The target is the ubiquitin-like-conjugating enzyme ATG10 from Bdelloidea.

Target sequence: MAFTLDEFHQCIIDLYEQSKKIHDRWQLIETTKGSYLIYSLIDNNCLKYEFHVVFSESYSVPVLYFNISHLDGSLLSLDDIWKLFIHKKNSNMYETITQQEHPILHRPFFILHPCHTENLLKKVAEQSIKKRFLFWLSIYGQSIGLPLSVKYAMD

Starting binder sequence: SHKKDMKKYKKNLKKFKKQYKENKSKLSKDIKAMIEFVIELIEIILKYFFKEYEFALAPLLKQLQKYFKQL

Backbone model:
């Protein structure tokens, strides 16, 4: 079950507004080429994660783009990302991470490949668009270290 | 992957769903929404994505435990 662009746009606006209410730090970026969300964090190993939630018009689904850097700003390579996830060993997700051009910024980012997103959305097609968005973000974000508070389920 | 763990997660989820149904009337609207979301997320992972997302189940069950420790 695909998203329309209008549905996606409403979902990211709603998430941004809830983020402000619960004192989280999602940012909404609006451009003439599209709108997207940004979330940044620094983990316990002093690695900086930058996550973007962007609409894919070709797949009609949200996609997670991300980069990981050291505190000095140097980016991890794809090999570094794979080495990072190899130590976890409990997930097949690192096998689906590829590098692609960000559709708005036109710079290389890593993505969690969207091949499973359509399957997830089909399995929860009975749910509201907001719930489907939150389920997707919770499941896919968890795999790459992006937290989502359960407080997003509140009004 | 541990098939014993899937059975354990399903058993724990059943326990929390029973506790939720018994205490639902005592809970605020916001707490109910959060608990239901976590339960539904655990169910989706167990049904469709256990192989890929098993690692997320223990933290999610721990979140449910927090809500029921206060009851």
């Amino acid at each position: 079950m695909a998203f329309t662009l209008d549905e996606f746009h409403q979902c990211i606006i709603d998430l941004y507004e809830q983020s402000k209410k619960i004192h989280d730090r999602w940012q909404l970026i609006e451009t003439t080429k599209g709108s997207y969300l940004i979330y940044s964090l620094i983990d316990n190993n002093c690695l900086k994660y930058e996550f973007h939630v962007v609409f894919s018009e070709s797949y009609s689904v949200p996609v997670l783009y991300f980069n990981i850097s050291h505190l000095d700003g140097s980016l991890l390579s794809l090999d570094d990302i794979w080495k990072l996830f190899i130590h976890k060993k409990n997930s097949n997700m690192y096998e689906t991470i590829t590098q692609q051009e960000h559709p708005i910024l036109h710079r290389p980012f890593f993505i969690l490949h969207p091949c499973h997103t359509e399957n997830l959305l089909k399995k929860v097609a009975e749910q509201s668009i907001k719930k489907r968005f939150l389920f997707w973000l919770s499941i896919y974000g968890q795999s790459i270290g992006l937290p989502l508070s359960v407080k997003y389920a509140m009004d | 992957s541990h098939k014993k763990d899937m059975k354990k997660y399903k058993k724990n989820l059943k326990k929390f769903k029973k506790q939720y149904k018994e205490n639902k009337s005592k809970l605020s609207k916001d707490i109910k929404a959060m608990i239901e979301f976590v339960i539904e997320l655990i169910e989706i992972i167990l049904k469709y994505f256990f192989k890929e997302y098993e690692f997320a189940l223990a933290p999610l069950l721990k979140q449910l435990q927090k809500y029921f420790k206060q009851l």

All structures and changes in binding described here are computed predictions, not measurements.

Round 1 puts L41S on the binder, and predicted affinity falls far below that of the baseline, the best design so far. L41, on the binder's second helix, lies against the target's helical residues F135, S138 and I139, whereas serine reaches only F135. A small polar side chain probably leaves this largely hydrophobic patch poorly covered. The baseline keeps its leucine.

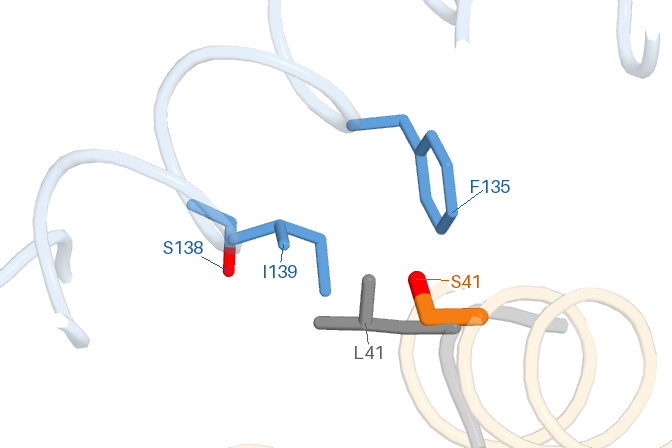
L41S beside target F135, S138 and I139, with the old side chain in gray, the new one in orange and target residues in blue. Each close-up shows one of several predicted models, with close polar atoms joined by dashes; the text follows the consensus of the predictions, so the two can differ.

Following L41W in round 2, the target is predicted to be bound far worse than by the baseline. Tryptophan still meets target F135 and I139 but gives up S138. It is amply hydrophobic, so I would suspect its size and shape, a broad rigid ring being hard to fit between helices. Leucine stays.

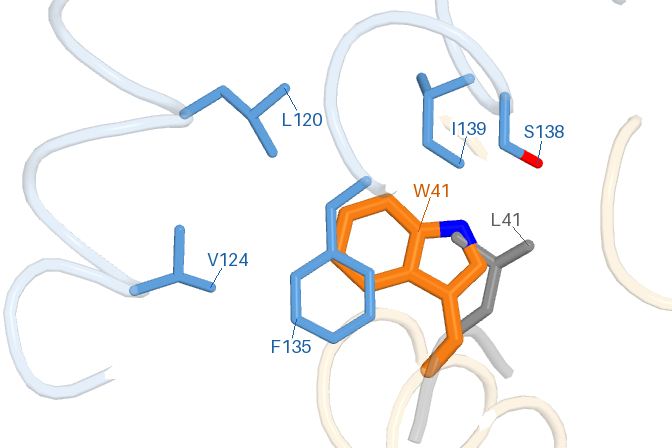
L41W with target L120, V124, F135, S138 and I139.

Round 3 tries E52Q, and predicted affinity is about level with the baseline. The binder's glutamate only grazes S91, in a target loop, and glutamine settles a little more closely against it. Removing the charge while keeping the shape seems to matter little here, and the replacement is not kept.

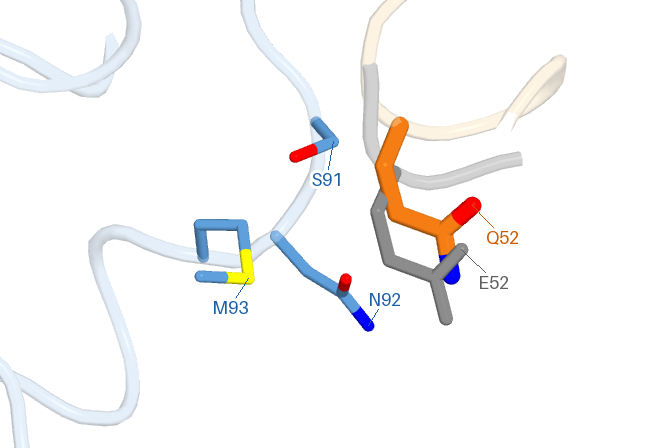
E52Q with target S91, N92 and M93.

In round 4, K29R gives no real change in predicted binding. The binder's K29 forms a salt bridge with D155 at the target's C-terminus. Arginine keeps the positive charge but finds no lasting partner, which suggests that this particular bridge is dispensable. The baseline is unchanged.

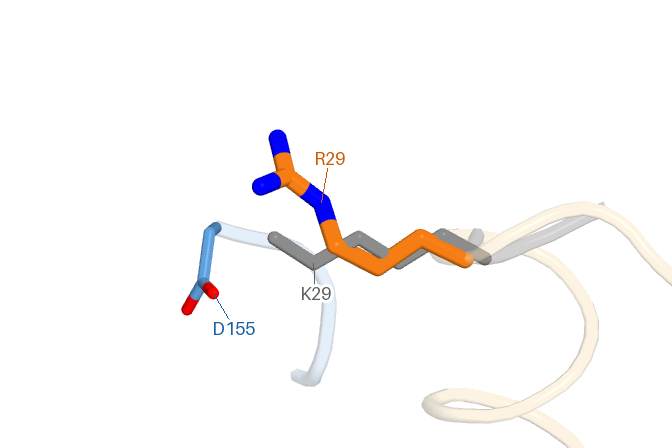
K29R near target D155.

Following Y48D in round 5, the modelled complex is less stable. The binder's tyrosine lies against target K123, and aspartate keeps that contact and adds a salt bridge. That looks like a good trade, but an exposed ion pair competes with water, and the ring may do more by covering the lysine's aliphatic stem. Y48 stays.

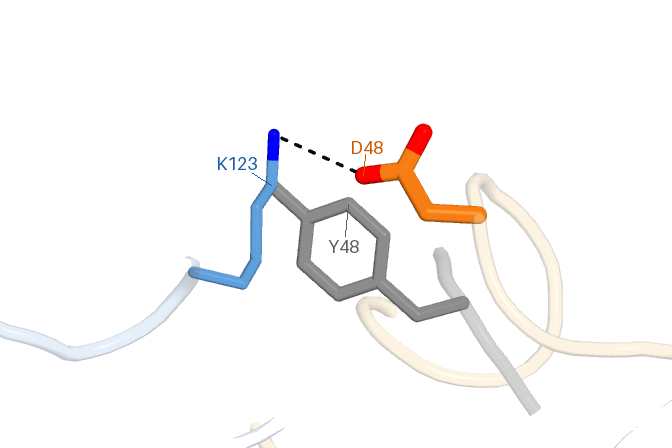
Y48D beside target K123.

The round 6 variant carries E52F, and its predicted affinity roughly matches the baseline. Phenylalanine rests against target N90 and N92, and its backbone hydrogen-bonds to N90, while the binder's neighbouring Y53 loses target M93. The gains and the loss may cancel, or this position may simply count for little. It is not carried forward.

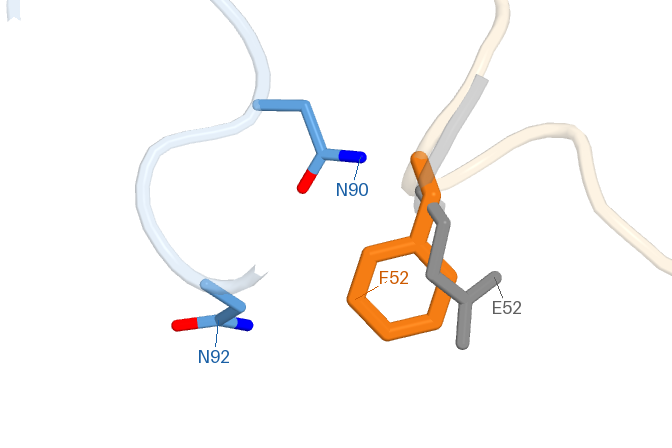
E52F with target N90 and N92.

With K29F in round 7, the target is expected to be bound worse than by the baseline. The salt bridge to target D155 goes, and the ring only brushes that residue. Arginine lost the bridge without penalty, so the likelier trouble is a hydrophobic ring in a position suited to a charged, solvated side chain. Lysine is retained.

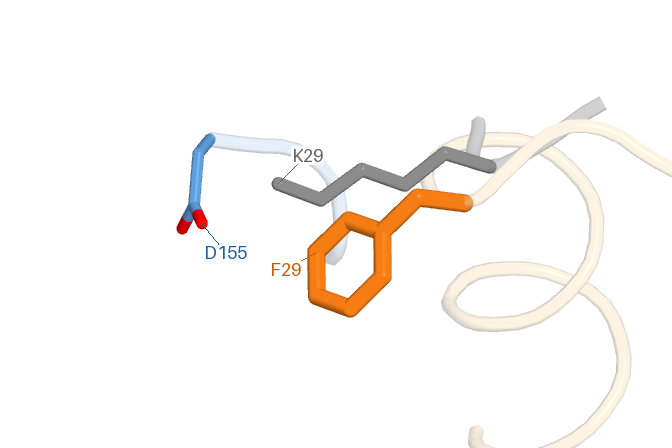
K29F near target D155.

Round 8 tests F49Y, and predicted affinity holds about steady. The binder's F49 sits against L120 and K123 on a target helix, and tyrosine keeps L120 while letting go of K123. The added hydroxyl appears tolerable so long as a ring still covers the leucine, but it offers no reason to change the baseline.

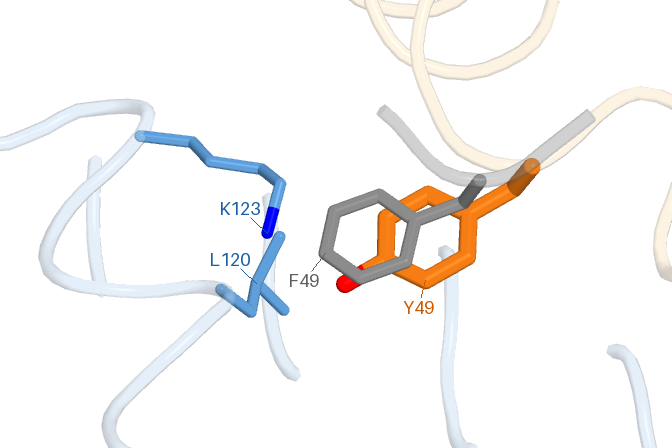
F49Y with target L120 and K123.

F49Q, in round 9, makes a far worse predicted binder. Glutamine holds neither target L120 nor K123 and finds nothing else. Set beside the tyrosine result, this suggests that the ring's nonpolar surface is what position 49 contributes. F49 remains.

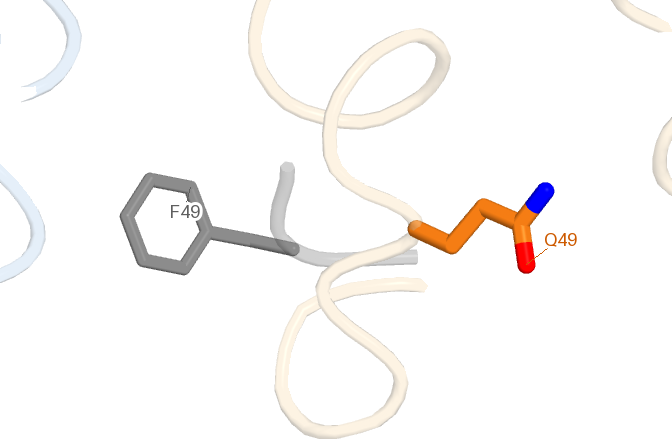
F49Q, with the old binder laid onto the new pose and no target residue close enough to draw.

Following L41P in round 10, the complex is predicted to be more stable. Proline keeps target F135 and I139, drops S138, and the binder shifts its pose. Binder F37 leaves target F135 for L148 and V150, and binder E40 gains a hydrogen bond to target Q127. Meanwhile binder M34 loses target K151, and binder V38 loses target V150.

Proline within a helix is usually a liability, because it cannot donate a backbone hydrogen bond and tends to introduce a bend. Here it is compact and nonpolar, unlike either tryptophan or serine, which each offer only one of those properties. Since tryptophan touches the same target residues, I would attribute the gain to fit and the new pose more than to those contacts alone. L41P enters the baseline.

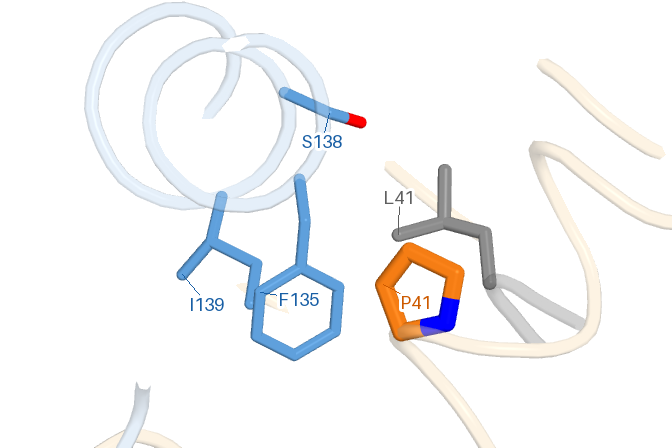
L41P with target F135, S138 and I139.

Round 11 introduces Y53F, and predicted affinity rises above the baseline. In the shifted pose, the binder's Y53 lies among target H116, L120, I139 and Y140, hydrogen-bonding to Y140 and the backbone of H116. Phenylalanine gives up those bonds but keeps the packing. Elsewhere, binder M34 regains target K151 and binder A56 meets target Q142, while binder K51 loses a backbone bond to target N92. This mostly nonpolar pocket seems to prefer a plain ring, perhaps because the hydroxyl's bonds do not repay the cost of taking it out of water. Y53F is kept.

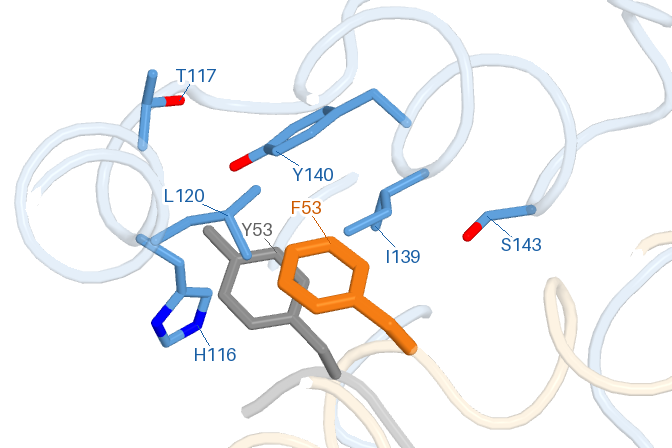
Y53F with target H116, T117, L120, I139, Y140 and S143.

After K51D in round 12, the target is predicted to be bound about as well as by the baseline. The binder's lysine skims target N90 and N92, and aspartate is just as loosely placed near S91, N92 and M93. Tolerance of a charge reversal suggests that this side chain does little at the interface. K51 stays.

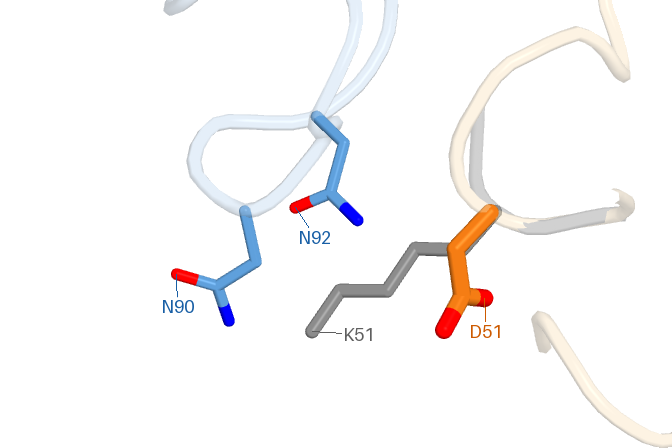
K51D near target N90 and N92.

Round 13 tries F53H, and predicted affinity goes down. Histidine keeps target I139 and Y140 and adds a hydrogen bond to S143, but it loses H116 and L120. The smaller, more polar ring apparently fails to span the pocket, and the new bond does not make up for it. The baseline keeps F53.

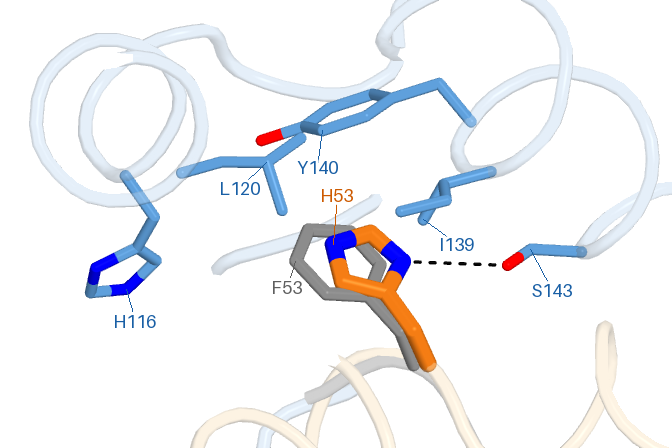
F53H with target H116, L120, I139, Y140 and S143.

Round 14 combines D30N+P41L+K51E+F53D, giving a worse predicted binder. On the binder, N30 touches target M154 just as aspartate did, and E51 has no settled contact. L41 again covers target F135, S138 and I139, and the nearby binder residues F37 and E40 return to their starting partners, with E40 trading target Q127 for a salt bridge to K131. D53 abandons the pocket packing and merely grazes target I139 and S143. Undoing the proline and putting a charge in place of the ring are both plausible causes, but this variant cannot separate them. None of the replacements is kept.

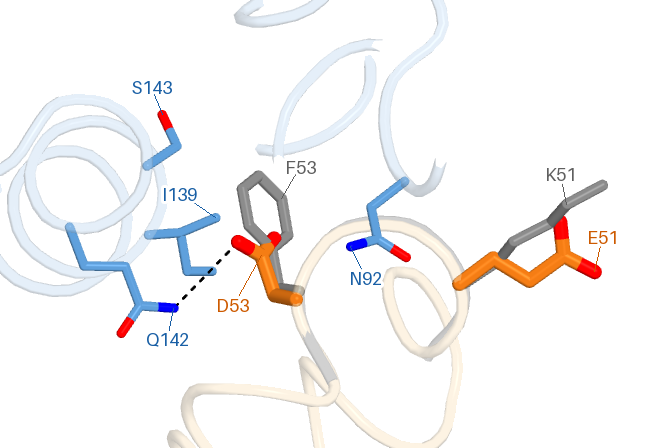
F53D and K51E with target N92, I139, Q142 and S143, the old binder laid onto the new pose.

Following D5L in round 15, the modelled complex is about equally stable. D5 is on the binder's first helix and only just reaches target K88, while leucine makes no persistent contact. Binder E54 picks up target N90, to no evident effect. Position 5 looks peripheral, and the baseline stands.

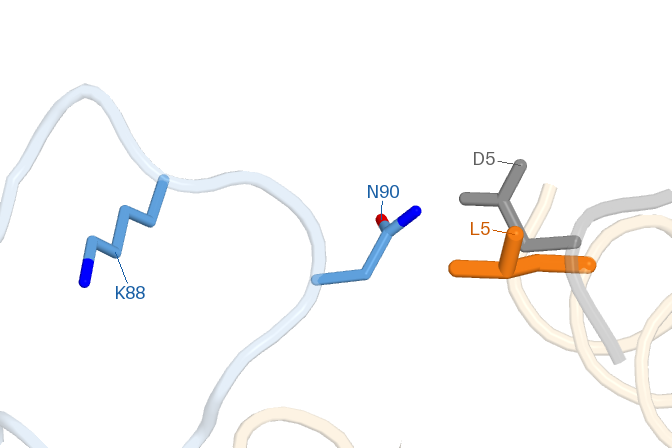
D5L near target K88 and N90.

The round 16 variant carries E54K+F55D+L60Y+Y67M, and predicted affinity increases over the baseline. Binder E54 had no stable partner, but K54 lies along target N90 and S91 and hydrogen-bonds to the backbone of N90. Binder F55 made only glancing contacts, whereas D55 rests against target K89, a sensible neighbour for an acid, though no salt bridge is seen.

Further along, binder L60 scarcely reached target Q142. Y60 sits against target S138 and I139, hydrogen-bonding to S138 and to the backbone of I139, and binder M67 takes over the tyrosine's contact with target V150. Binder K51 also recovers its backbone bond to target N92, and binder F53 adds target M93, although binder F37 loses target L148. Firmer engagement of both the target's loop and its helix could explain the gain, but no single replacement can be credited. All four join the baseline.

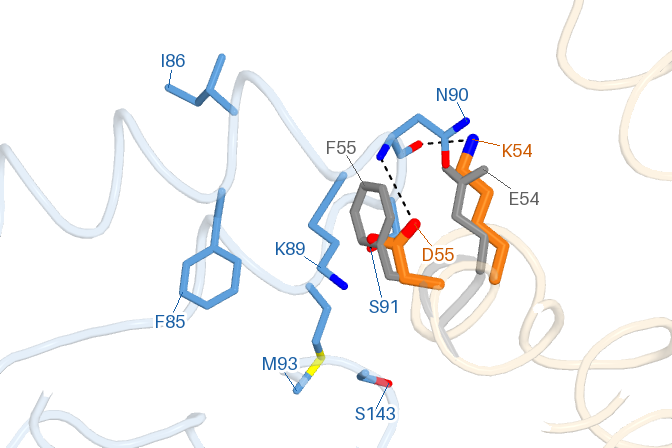
F55D and E54K with target F85, I86, K89, N90, S91, M93 and S143.

With Y48F+E52G+F53Y+K54D in round 17, the target is expected to be bound far worse than by the baseline. Binder F48 still meets target K123, and binder G52 exchanges side-chain contact with target H116 for a backbone bond to S91. Binder Y53 keeps only target M93, losing H116, L120, I139 and Y140, and binder D54 lets go of the target loop. The hydrogen bonds from binder E40 to target Q127 and from binder K51 to target N92 also disappear, despite some new packing elsewhere. The vacated pocket and released loop are my main suspects, and glycine may loosen the helix, but the effects are confounded. The set is dropped.

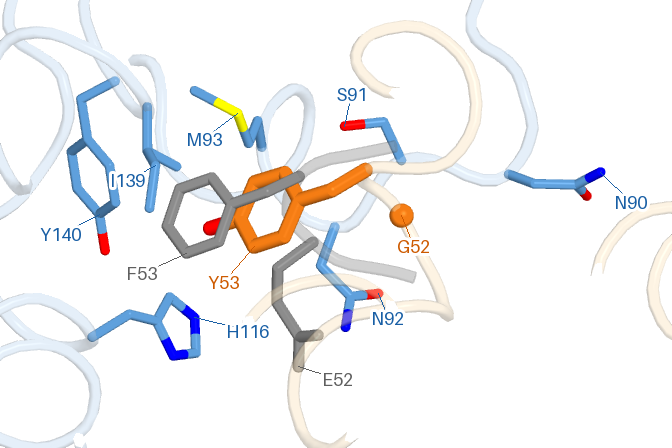
F53Y and E52G with target N90, S91, N92, M93, H116, I139 and Y140.

Round 18 tests I44V, and predicted affinity is essentially unchanged. Valine, like the binder's isoleucine, touches target K123 and F135, and binder E40 gains a contact with target V124. A slightly shorter branched side chain seems to serve equally well, so I44 stays.

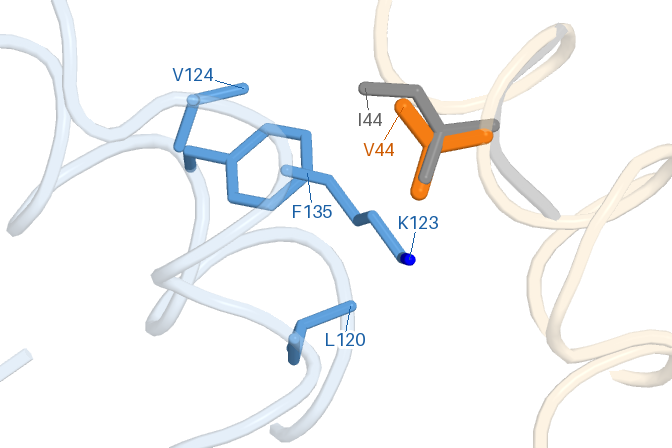
I44V with target L120, K123, V124 and F135.

In round 19, F49E yields a worse predicted binder. The binder's F49 by now covers target N119, L120 and K123, and glutamate holds none of them, despite the lysine's opposite charge. Binder K51 and Q63 lose hydrogen bonds to the backbone of target N92 and L148, while binder A33, F37 and I44 gain packing contacts. As with glutamine, a flexible polar side chain appears unable to stand in for the ring. F49 is retained.

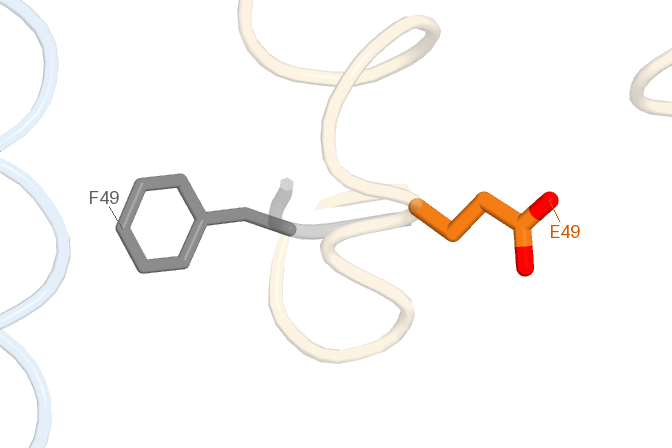
F49E, with the old binder laid onto the new pose and no target residue near enough to draw.

The best design overall is that of round 16, carrying L41P+Y53F+E54K+F55D+L60Y+Y67M, and it is predicted to bind far better than the starting design.

Final binder sequence: SHKKDMKKYKKNLKKFKKQYKENKSKLSKDIKAMIEFVIEPIEIILKYFFKEFKDALAPYLKQLQKMFKQL

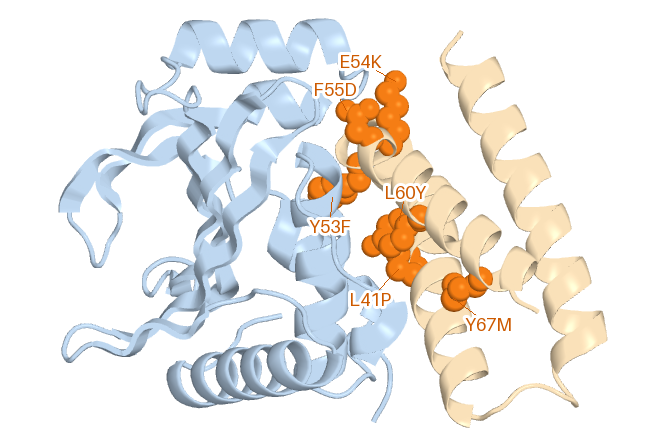
The whole final complex, with the target in pale blue, the binder in pale orange and side chains that differ from the start as orange spheres.

What the predictions favor against this target is well-fitted nonpolar packing from the binder's second helix. Position 41 does best with compact proline against target F135 and I139, along with a shift in pose. Position 49 wants an aromatic ring over target L120, and position 53 prefers phenylalanine among target M93, H116, L120, I139 and Y140. Tyrosine at 48 is preferred to an acid against target K123, and either isoleucine or valine serves at 44. Binder M34 and F37 extend the modelled interface around target V150, though neither was varied.

Binder K54, D55, Y60 and M67 are favored as a group, with K54 and D55 on the target's K89 to S91 loop, Y60 on target S138 and I139, and M67 on target V150. Binder positions 5, 51 and 52 tolerate the single replacements tried, and 29 accepts lysine or arginine. The predictions argue against serine or tryptophan at 41, glutamine or glutamate at 49, histidine at 53 and phenylalanine at 29. More generally, they discourage giving up a well-seated ring for the sake of a salt bridge or hydrogen bond.